A tryptophan on a strand, with a stretch of arginine-bearing loop just beyond it, was the most distinctive residue of the site on this target, an SMI1/KNR4 family protein from Streptomyces.

Target: MTLRRSGPSCPVASAAFLSADETTAWFRAWTGNGDLNGDGFRVFGQDGTGGYAAFWLIRRGRALVEQPVVFLGSEGETGVVACNLAGFLWLLADGFGPWEAATSYEPDRVPRANRELTAIAEDFAPHLRASATAVTEQATREFPDFGDTIMELCR

Starting nanobody (VHH): QVQLQESGGGLVQPGGSLRLSCAASGFTDSIYAMGWFRQAPGKEREFVAASNLAFRYTNYADSVKGRFTISTDNAKNTVYLQMNSLNSGDTAVYYCAAMVTLSRDTSTPGKYNYWGQGTQVTVSS

The two are predicted to dock like this:
């Protein structure tokens, strides 16, 4: 099986979270704002466009899997793509990547469900199945200003 | 019931220090920022300091930069204001406030949804 290195729909993959120092360096570079730190994020993946997927640690005292998932793209694509890990896994199972979710990408073809990711989502959250559209719409309703607010931090 | 409870106010000599605490309880929404404001008699409530928890940065009024430090203890749901080198201009009632509606502007009182009852700080020679 030949793997491709790029494309908006490539699966997000990471062997480990970025360190605190790596996350801060990245967030400062992404925003152009040296007054910020990256401690509000746990970066766990990178898609084929070079954008980062991260937990956004806004729900104080809650487990990591309960935190919303955000995407910050290498060219400024920005959004909350799921309200929690369960939603994110079902979004991926439905054939969408975080870039597609953050940009409201409408593909030329209906995305195909991913059998392997569906199995992971079923194992993790079997009663929370939702379409990619439902996942992203819920995330936008809960966090409607995330993208605009983070872009205002940019220098 | 959502509550913000300030403590740590009191009487202090010029050049002295105080540490204010604000304990947050009863919140079901995410808290995006915690701020400190102050109001002297006959004056409008003015911004002192804020911690933007959503994006992990702090902001200070010019009059307190270098003297005051805001910090948080997430395990206790508490925000602190360490006040050093106090002078008579710092005399005021200090209010803790919480923002549950995401906004970059942490220095405007109207952006904060919940307020504490205040704690008096008096700097007297």
């Amino acid at each position: 099986m030949t793997l491709r290195r790029s494309g908006p729909s490539c699966p997000v993959a990471s062997a480990a979270f970025l360190s605190a120092d790596e996350t801060t360096a990245w967030f400062r570079a992404w925003t152009g704002n040296g007054d910020l730190n990256g401690d509000g994020f746990r970066v766990f993946g990178q898609d084929g466009t070079g954008g980062y997927a991260a937990f956004w640690l806004i729900r104080r005292g809650r487990a990591l899997v309960e935190q919303p998932v955000v995407f910050l793209g290498s060219e400024g694509e920005t959004g909350v793509v799921a309200c929690n890990l369960a939603g994110f896994l079902w979004l991926l199972a439905d054939g969408f990547g975080p870039w597609e979710a953050a940009t409201s990408y409408e593909p030329d073809r209906v995305p195909r469900a991913n059998r392997e990711l569906t199995a992971i989502a079923e194992d993790f959250a079997p009663h929370l199945r939702a379409s990619a559209t439902a996942v992203t719409e819920q995330a936008t309703r809960e966090f409607p200003d995330f993208g605009d607010t983070i872009m205002e931090l940019c220098r | 019931q959502v509550q913000l409870q300030e403590s740590g106010g009191g009487l202090v000599q010029p050049g002295g220090s105080l540490r204010l605490s604000c304990a947050a309880s009863g919140f079901t929404d995410s808290i995006y920022a915690m701020g400190w404001f102050r109001q002297a008699p006959g004056k409008e409530r003015e911004f002192v300091a804020a911690s933007n928890l959503a994006f992990r940065y702090t902001n200070y009024a010019d009059s307190v930069k270098g003297r005051f430090t805001i910090s948080t203890d997430n395990a206790k749901n508490t925000v602190y204001l360490q006040m050093n080198s106090l002078n008579s201009g710092d005399t005021a009632v200090y209010y803790c406030a919480a923002m549950v509606t995401l906004s970059r502007d942490t220095s405007t009182p109207g952006k904060y949804n919940y307020w504490g009852q205040g704690t008096q700080v008096t700097v007297s020679s």

All structures were model-generated, and their effects on binding were predicted, not measured. Numbering is sequential along each chain, not an antibody scheme. Every mutation was in the binder, made on the best design so far, called the parent.

## Variant 1

S30→N/Y32→K/L53→I put an amide and a positive charge into CDR1 and shifted a side-chain branch in CDR2. The starting design had no reliable pose, so the old residues' contacts were unknown. The change was predicted to hurt binding. The variant could not be placed reliably either and was dropped.

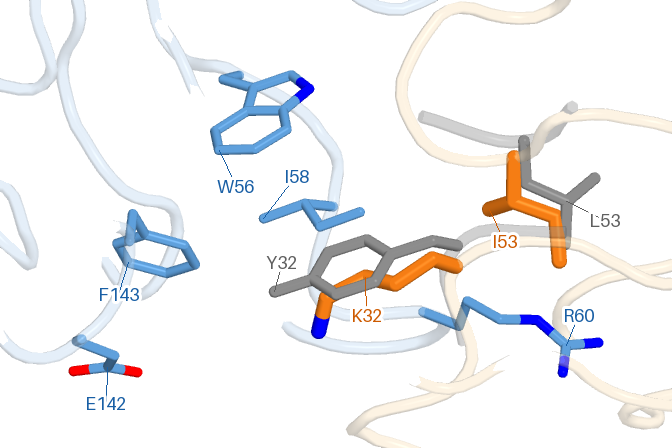
Y32→K/L53→I near target W56, I58, R60 and F143, with old side chains gray, new ones orange and target residues blue. The close-ups each come from a single predicted structure, whose polar contacts are dashed; the discussion ignores those that don't recur across predictions.

## Variant 2

I31→W/F55→M/S103→H added rings to CDR1 and CDR3 and removed one from CDR2, at positions with no known partners. The predicted outcome was a loss of binding. The pose stayed uncertain, and the parent was kept.

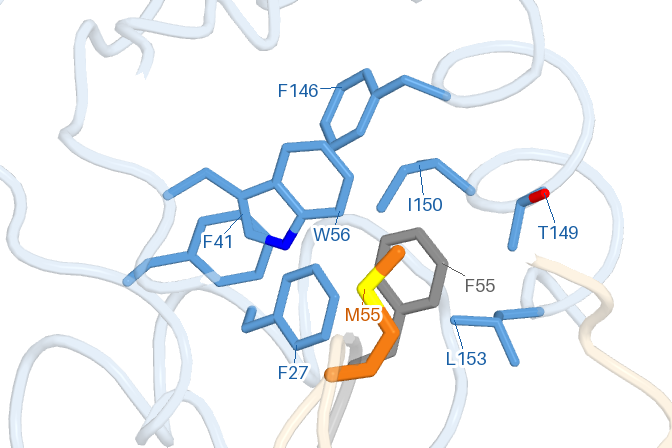
F55→M among target F41, W56, F146, I150 and L153.

## Variant 3

M99→K/V100→T/D105→L made two nonpolar CDR3 residues polar and an acidic one nonpolar, none with established contacts. With these mutations, the binder was expected to bind more loosely. No dependable interface emerged to explain why, and they were discarded.

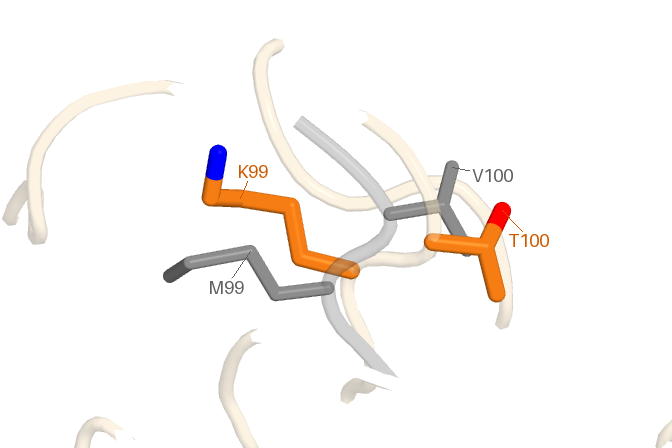
M99→K/V100→T, with no target residue close enough to draw.

## Variant 4

A54→I/R56→H enlarged a CDR2 alanine and traded a nearby arginine for a mostly neutral ring, both with unknown contacts. The change hurt predicted binding. Docking remained unresolved, and the parent stood.

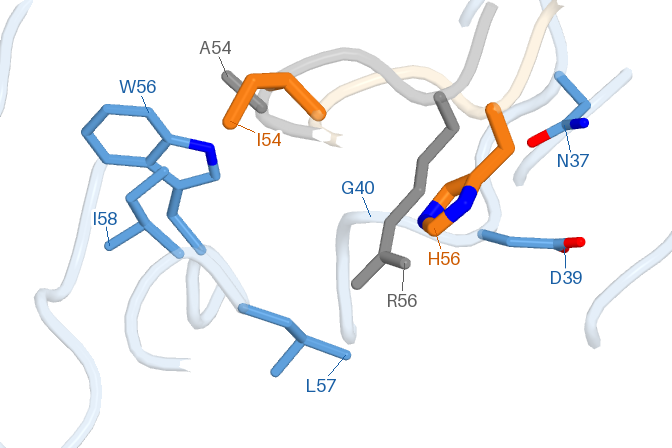
A54→I/R56→H beside target N37, D39, W56 and I58.

## Variant 5

T28→Y/L102→R brought an aromatic ring to CDR1 and a positive charge to CDR3, replacing residues without known partners. The computed outcome was a loss of binding. The variant had no credible pose and was set aside.

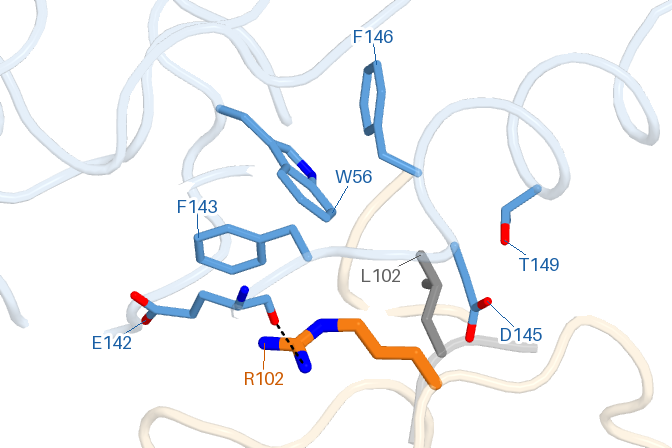
L102→R near target W56, D145, F146 and T149.

## Variant 6

F55→Y/L102→S introduced hydroxyls at two hydrophobic positions, in CDR2 and CDR3, whose contacts were undetermined. The resulting binder was predicted to hold the target more loosely. Losing nonpolar surface may have mattered, but no trustworthy pose supported that inference. The parent remained.

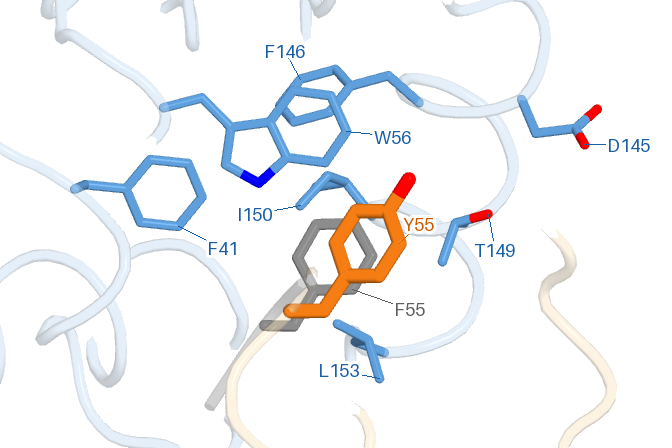
F55→Y among target F41, W56, F146 and L153.

## Variant 7

Y32→F/R56→K removed a CDR1 hydroxyl and shortened a basic CDR2 side chain, neither with assigned contacts. This conservative change was predicted to weaken binding. It left the pose unsettled and was not kept.

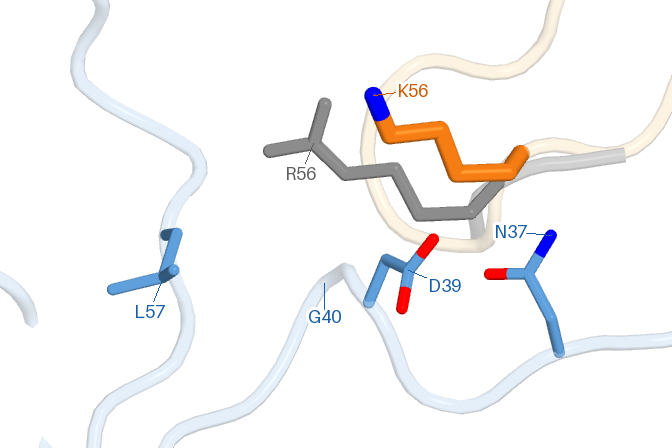
R56→K beside target N37, D39, G40 and L57.

## Variant 8

S30→G/L53→R/Y57→S made CDR1 more flexible and replaced two bulky CDR2 residues with polar ones, all without known partners. The modelled outcome was a loss of binding. Placement was again uncertain, and the parent stayed.

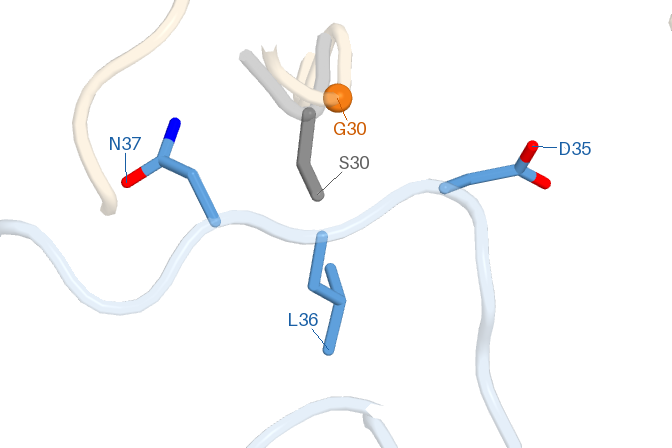
S30→G near target D35, L36 and N37, with the old binder laid onto the new pose.

## Variant 9

I31→L/A54→K reshaped an aliphatic CDR1 residue and put a long cation into CDR2, where contacts were undefined. With this pair, the binder was expected to bind less tightly. No firm pose offered a reason, and both were dropped.

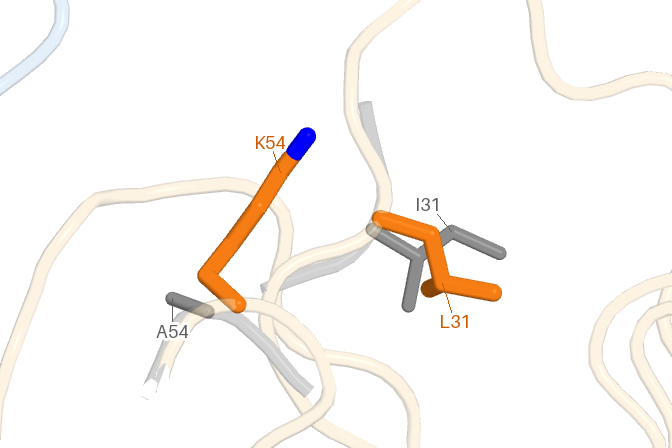
I31→L/A54→K, with the old binder laid onto the new pose and no target residue near enough to draw.

## Variant 10

L102→Y/R104→E added a ring and reversed a charge in CDR3, at residues with no established partners. The change hurt computed binding. The interface remained undefined, and the parent was retained.

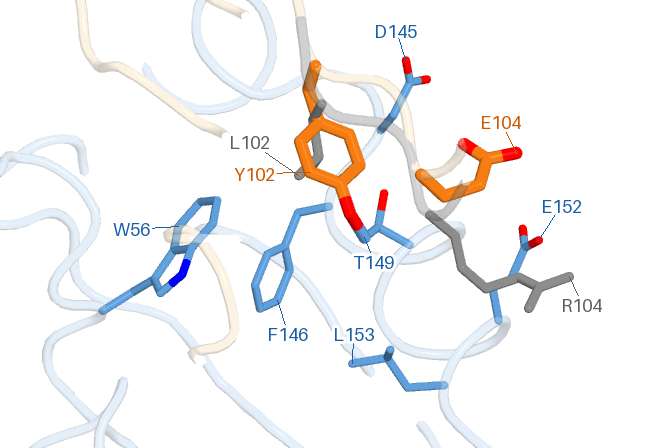
L102→Y/R104→E near target W56, F146, T149, E152 and L153.

## Variant 11

Y32→T/A54→T placed small, branched polar residues in CDR1 and CDR2, where the old contacts were unknown. The predicted result was weaker binding. This variant also lacked a convincing pose and was discarded.

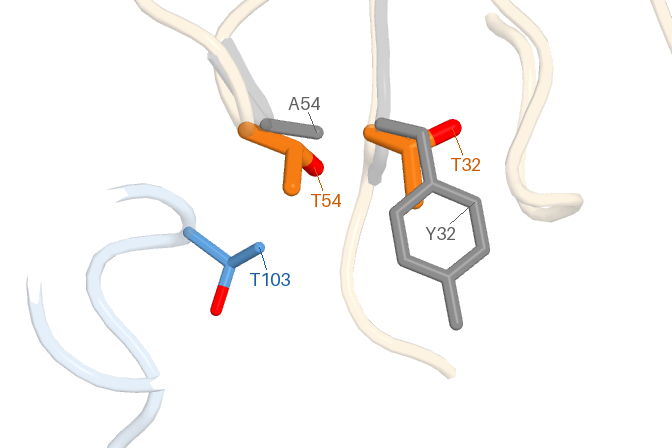
Y32→T/A54→T with target T103, the old binder laid onto the new pose.

## Variant 12

F55→Y/L102→F/S103→Q added a hydroxyl in CDR2 and enlarged two CDR3 residues, none with known contacts. Once mutated, the binder was predicted to bind more loosely, still without a settled pose. Both variants carrying binder Y55 had lost ground, though neither isolated it. The parent stood.

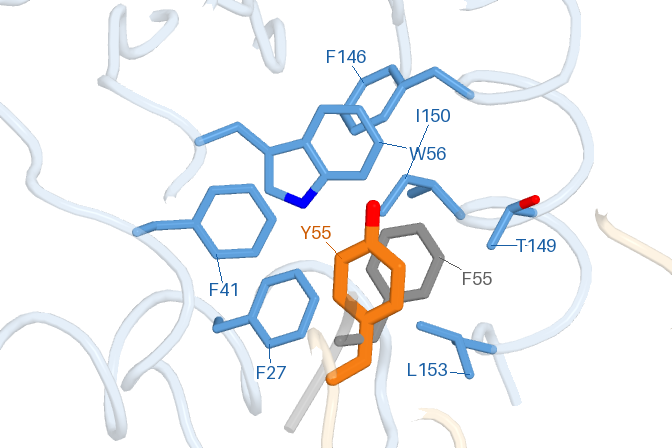
F55→Y surrounded by target F41, W56, F146, I150 and L153.

## Variant 13

S30→Y/Y32→Q effectively moved a CDR1 tyrosine two places earlier and left an amide behind, at positions with undetermined partners. The change was computed to hurt binding. It gave no reliable interface and was not carried forward.

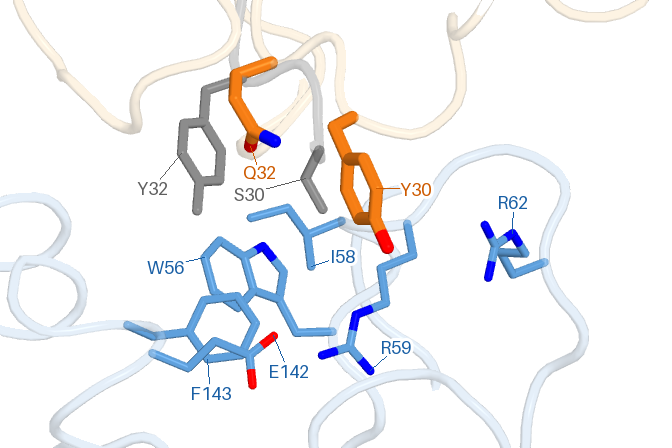
S30→Y/Y32→Q near target W56, I58, R59 and F143.

## Variant 14

I31→T/R104→I made a CDR1 residue polar and a charged CDR3 residue hydrophobic, neither with known contacts. The predicted outcome was a large gain in binding, and this variant became the parent.

The binder now had a well-defined pose. Its I104 packed against target helix residues E152 and L153, while its T31 only grazed target I58. Isoleucine can sit against a leucine and the methylenes of a glutamate without burying a charge of its own. That made position 104 the likelier source of the gain, although the mutations were not separated.

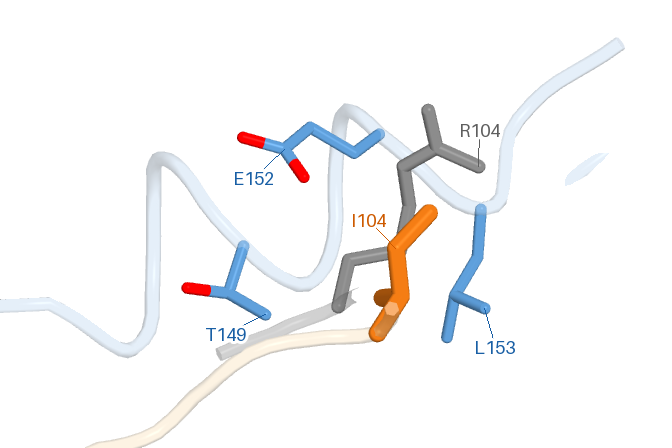
R104→I beside target T149, E152 and L153.

## Variant 15

T31→I/R56→T restored the CDR1 isoleucine and shortened a CDR2 side chain. Binder T31 had brushed target I58. Binder R56 had lain against target D39 and G40, with a backbone hydrogen bond to target N37 and a hydrogen bond to the backbone of target L57. With both mutations, the binder was predicted to bind more tightly, and it became the parent.

Binder I31 still only brushed target I58. Binder T56 gave up target G40 and L57, kept the D39 contact and the backbone bond, and added a hydrogen bond to N37. Elsewhere, binder D73 gained a backbone hydrogen bond to target R60, while binder F27 left that residue. Binder D29 lost its packing on target R59 and its salt bridge with target R62.

A short hydroxyl side chain plausibly suited the target's N37 amide, but the shifts elsewhere left the credit uncertain. The pose evidently did not need threonine at binder position 31.

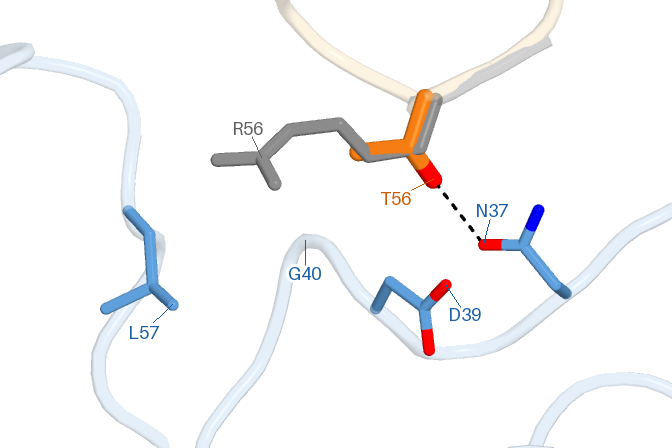
R56→T beside target N37, D39, G40 and L57.

## Variant 16

S103→G/I104→R removed one CDR3 side chain and returned its neighbour to arginine. Binder S103 had lightly touched target T149, and binder I104 had rested on target E152 and L153. The change was predicted to hurt binding severely, so the parent was kept.

The defined pose was lost. Arginine might have been expected to pair with target E152, yet no design with arginine or glutamate at binder position 104 docked reliably. This suggested that nonpolar packing mattered more there than charge, though the glycine's flexibility could also have contributed.

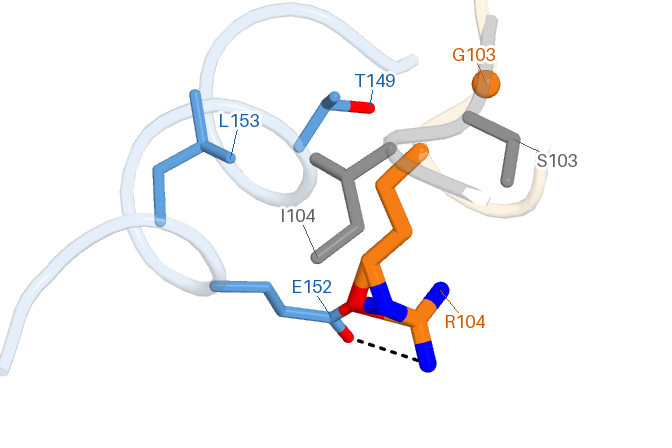
S103→G/I104→R near target T149, E152 and L153.

## Variant 17

S30→L/I31→V/Y57→F enlarged one CDR1 residue, trimmed the next and removed a CDR2 hydroxyl. Binder S30 had made only glancing contact with target I58, R59 and F143, as had binder I31 with target I58. Binder Y57 had packed against target L36 and L153. The predicted outcome was a gain in binding, and all three were kept.

Binder L30 now packed against the residues serine had grazed. Binder V31 skimmed target I58 and R60, and binder F57 kept the tyrosine's partners. Binder L102 gained contact with target W56, while the bond from binder D73 to target R60 disappeared. Leucine filling a largely nonpolar gap seemed the likeliest explanation, though it was not tested alone.

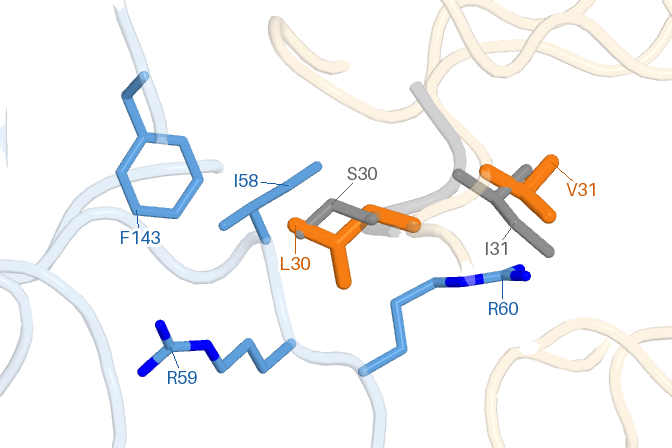
S30→L/I31→V beside target I58, R59, R60 and F143.

## What the target favored

Variant 17 was the best design overall. It carried S30→L/I31→V/R56→T/Y57→F/R104→I and was predicted to bind far better than the start, with a confidently modelled interface.

Final design: QVQLQESGGGLVQPGGSLRLSCAASGFTDLVYAMGWFRQAPGKEREFVAASNLAFTFTNYADSVKGRFTISTDNAKNTVYLQMNSLNSGDTAVYYCAAMVTLSIDTSTPGKYNYWGQGTQVTVSS

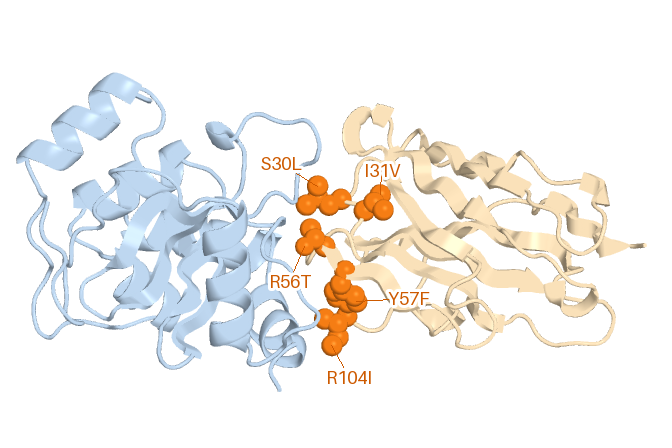
The whole final complex, with the target pale blue, the binder pale orange and side chains that differ from the start as orange spheres.

The predictions favored hydrophobic coverage of the target's helical surface, most clearly with an aliphatic residue at binder position 104 against target E152 and L153. The ring of binder F55 lay against target F41, F146, T149, I150 and L153. Binder F57 spanned target L36 and L153, and binder L102 covered target W56, D145, F146 and T149.

Around the target's tryptophan, the favored design used aliphatic and aromatic side chains: binder L30 on target I58, R59 and F143, binder Y32 on target W56 and I58, and binder L53 on target R60. Small residues supplied the hydrogen bonds, with a backbone bond from binder A54 to target W56 and polar binder T56 engaging target N37. Binder position 31 stayed peripheral.

The predictions argued most strongly against a charged residue at binder position 104. Replacing binder Y32, A54, F55 or L102 also accompanied predicted losses, but only alongside other mutations and without reliable poses, so the case for preserving them was more tentative.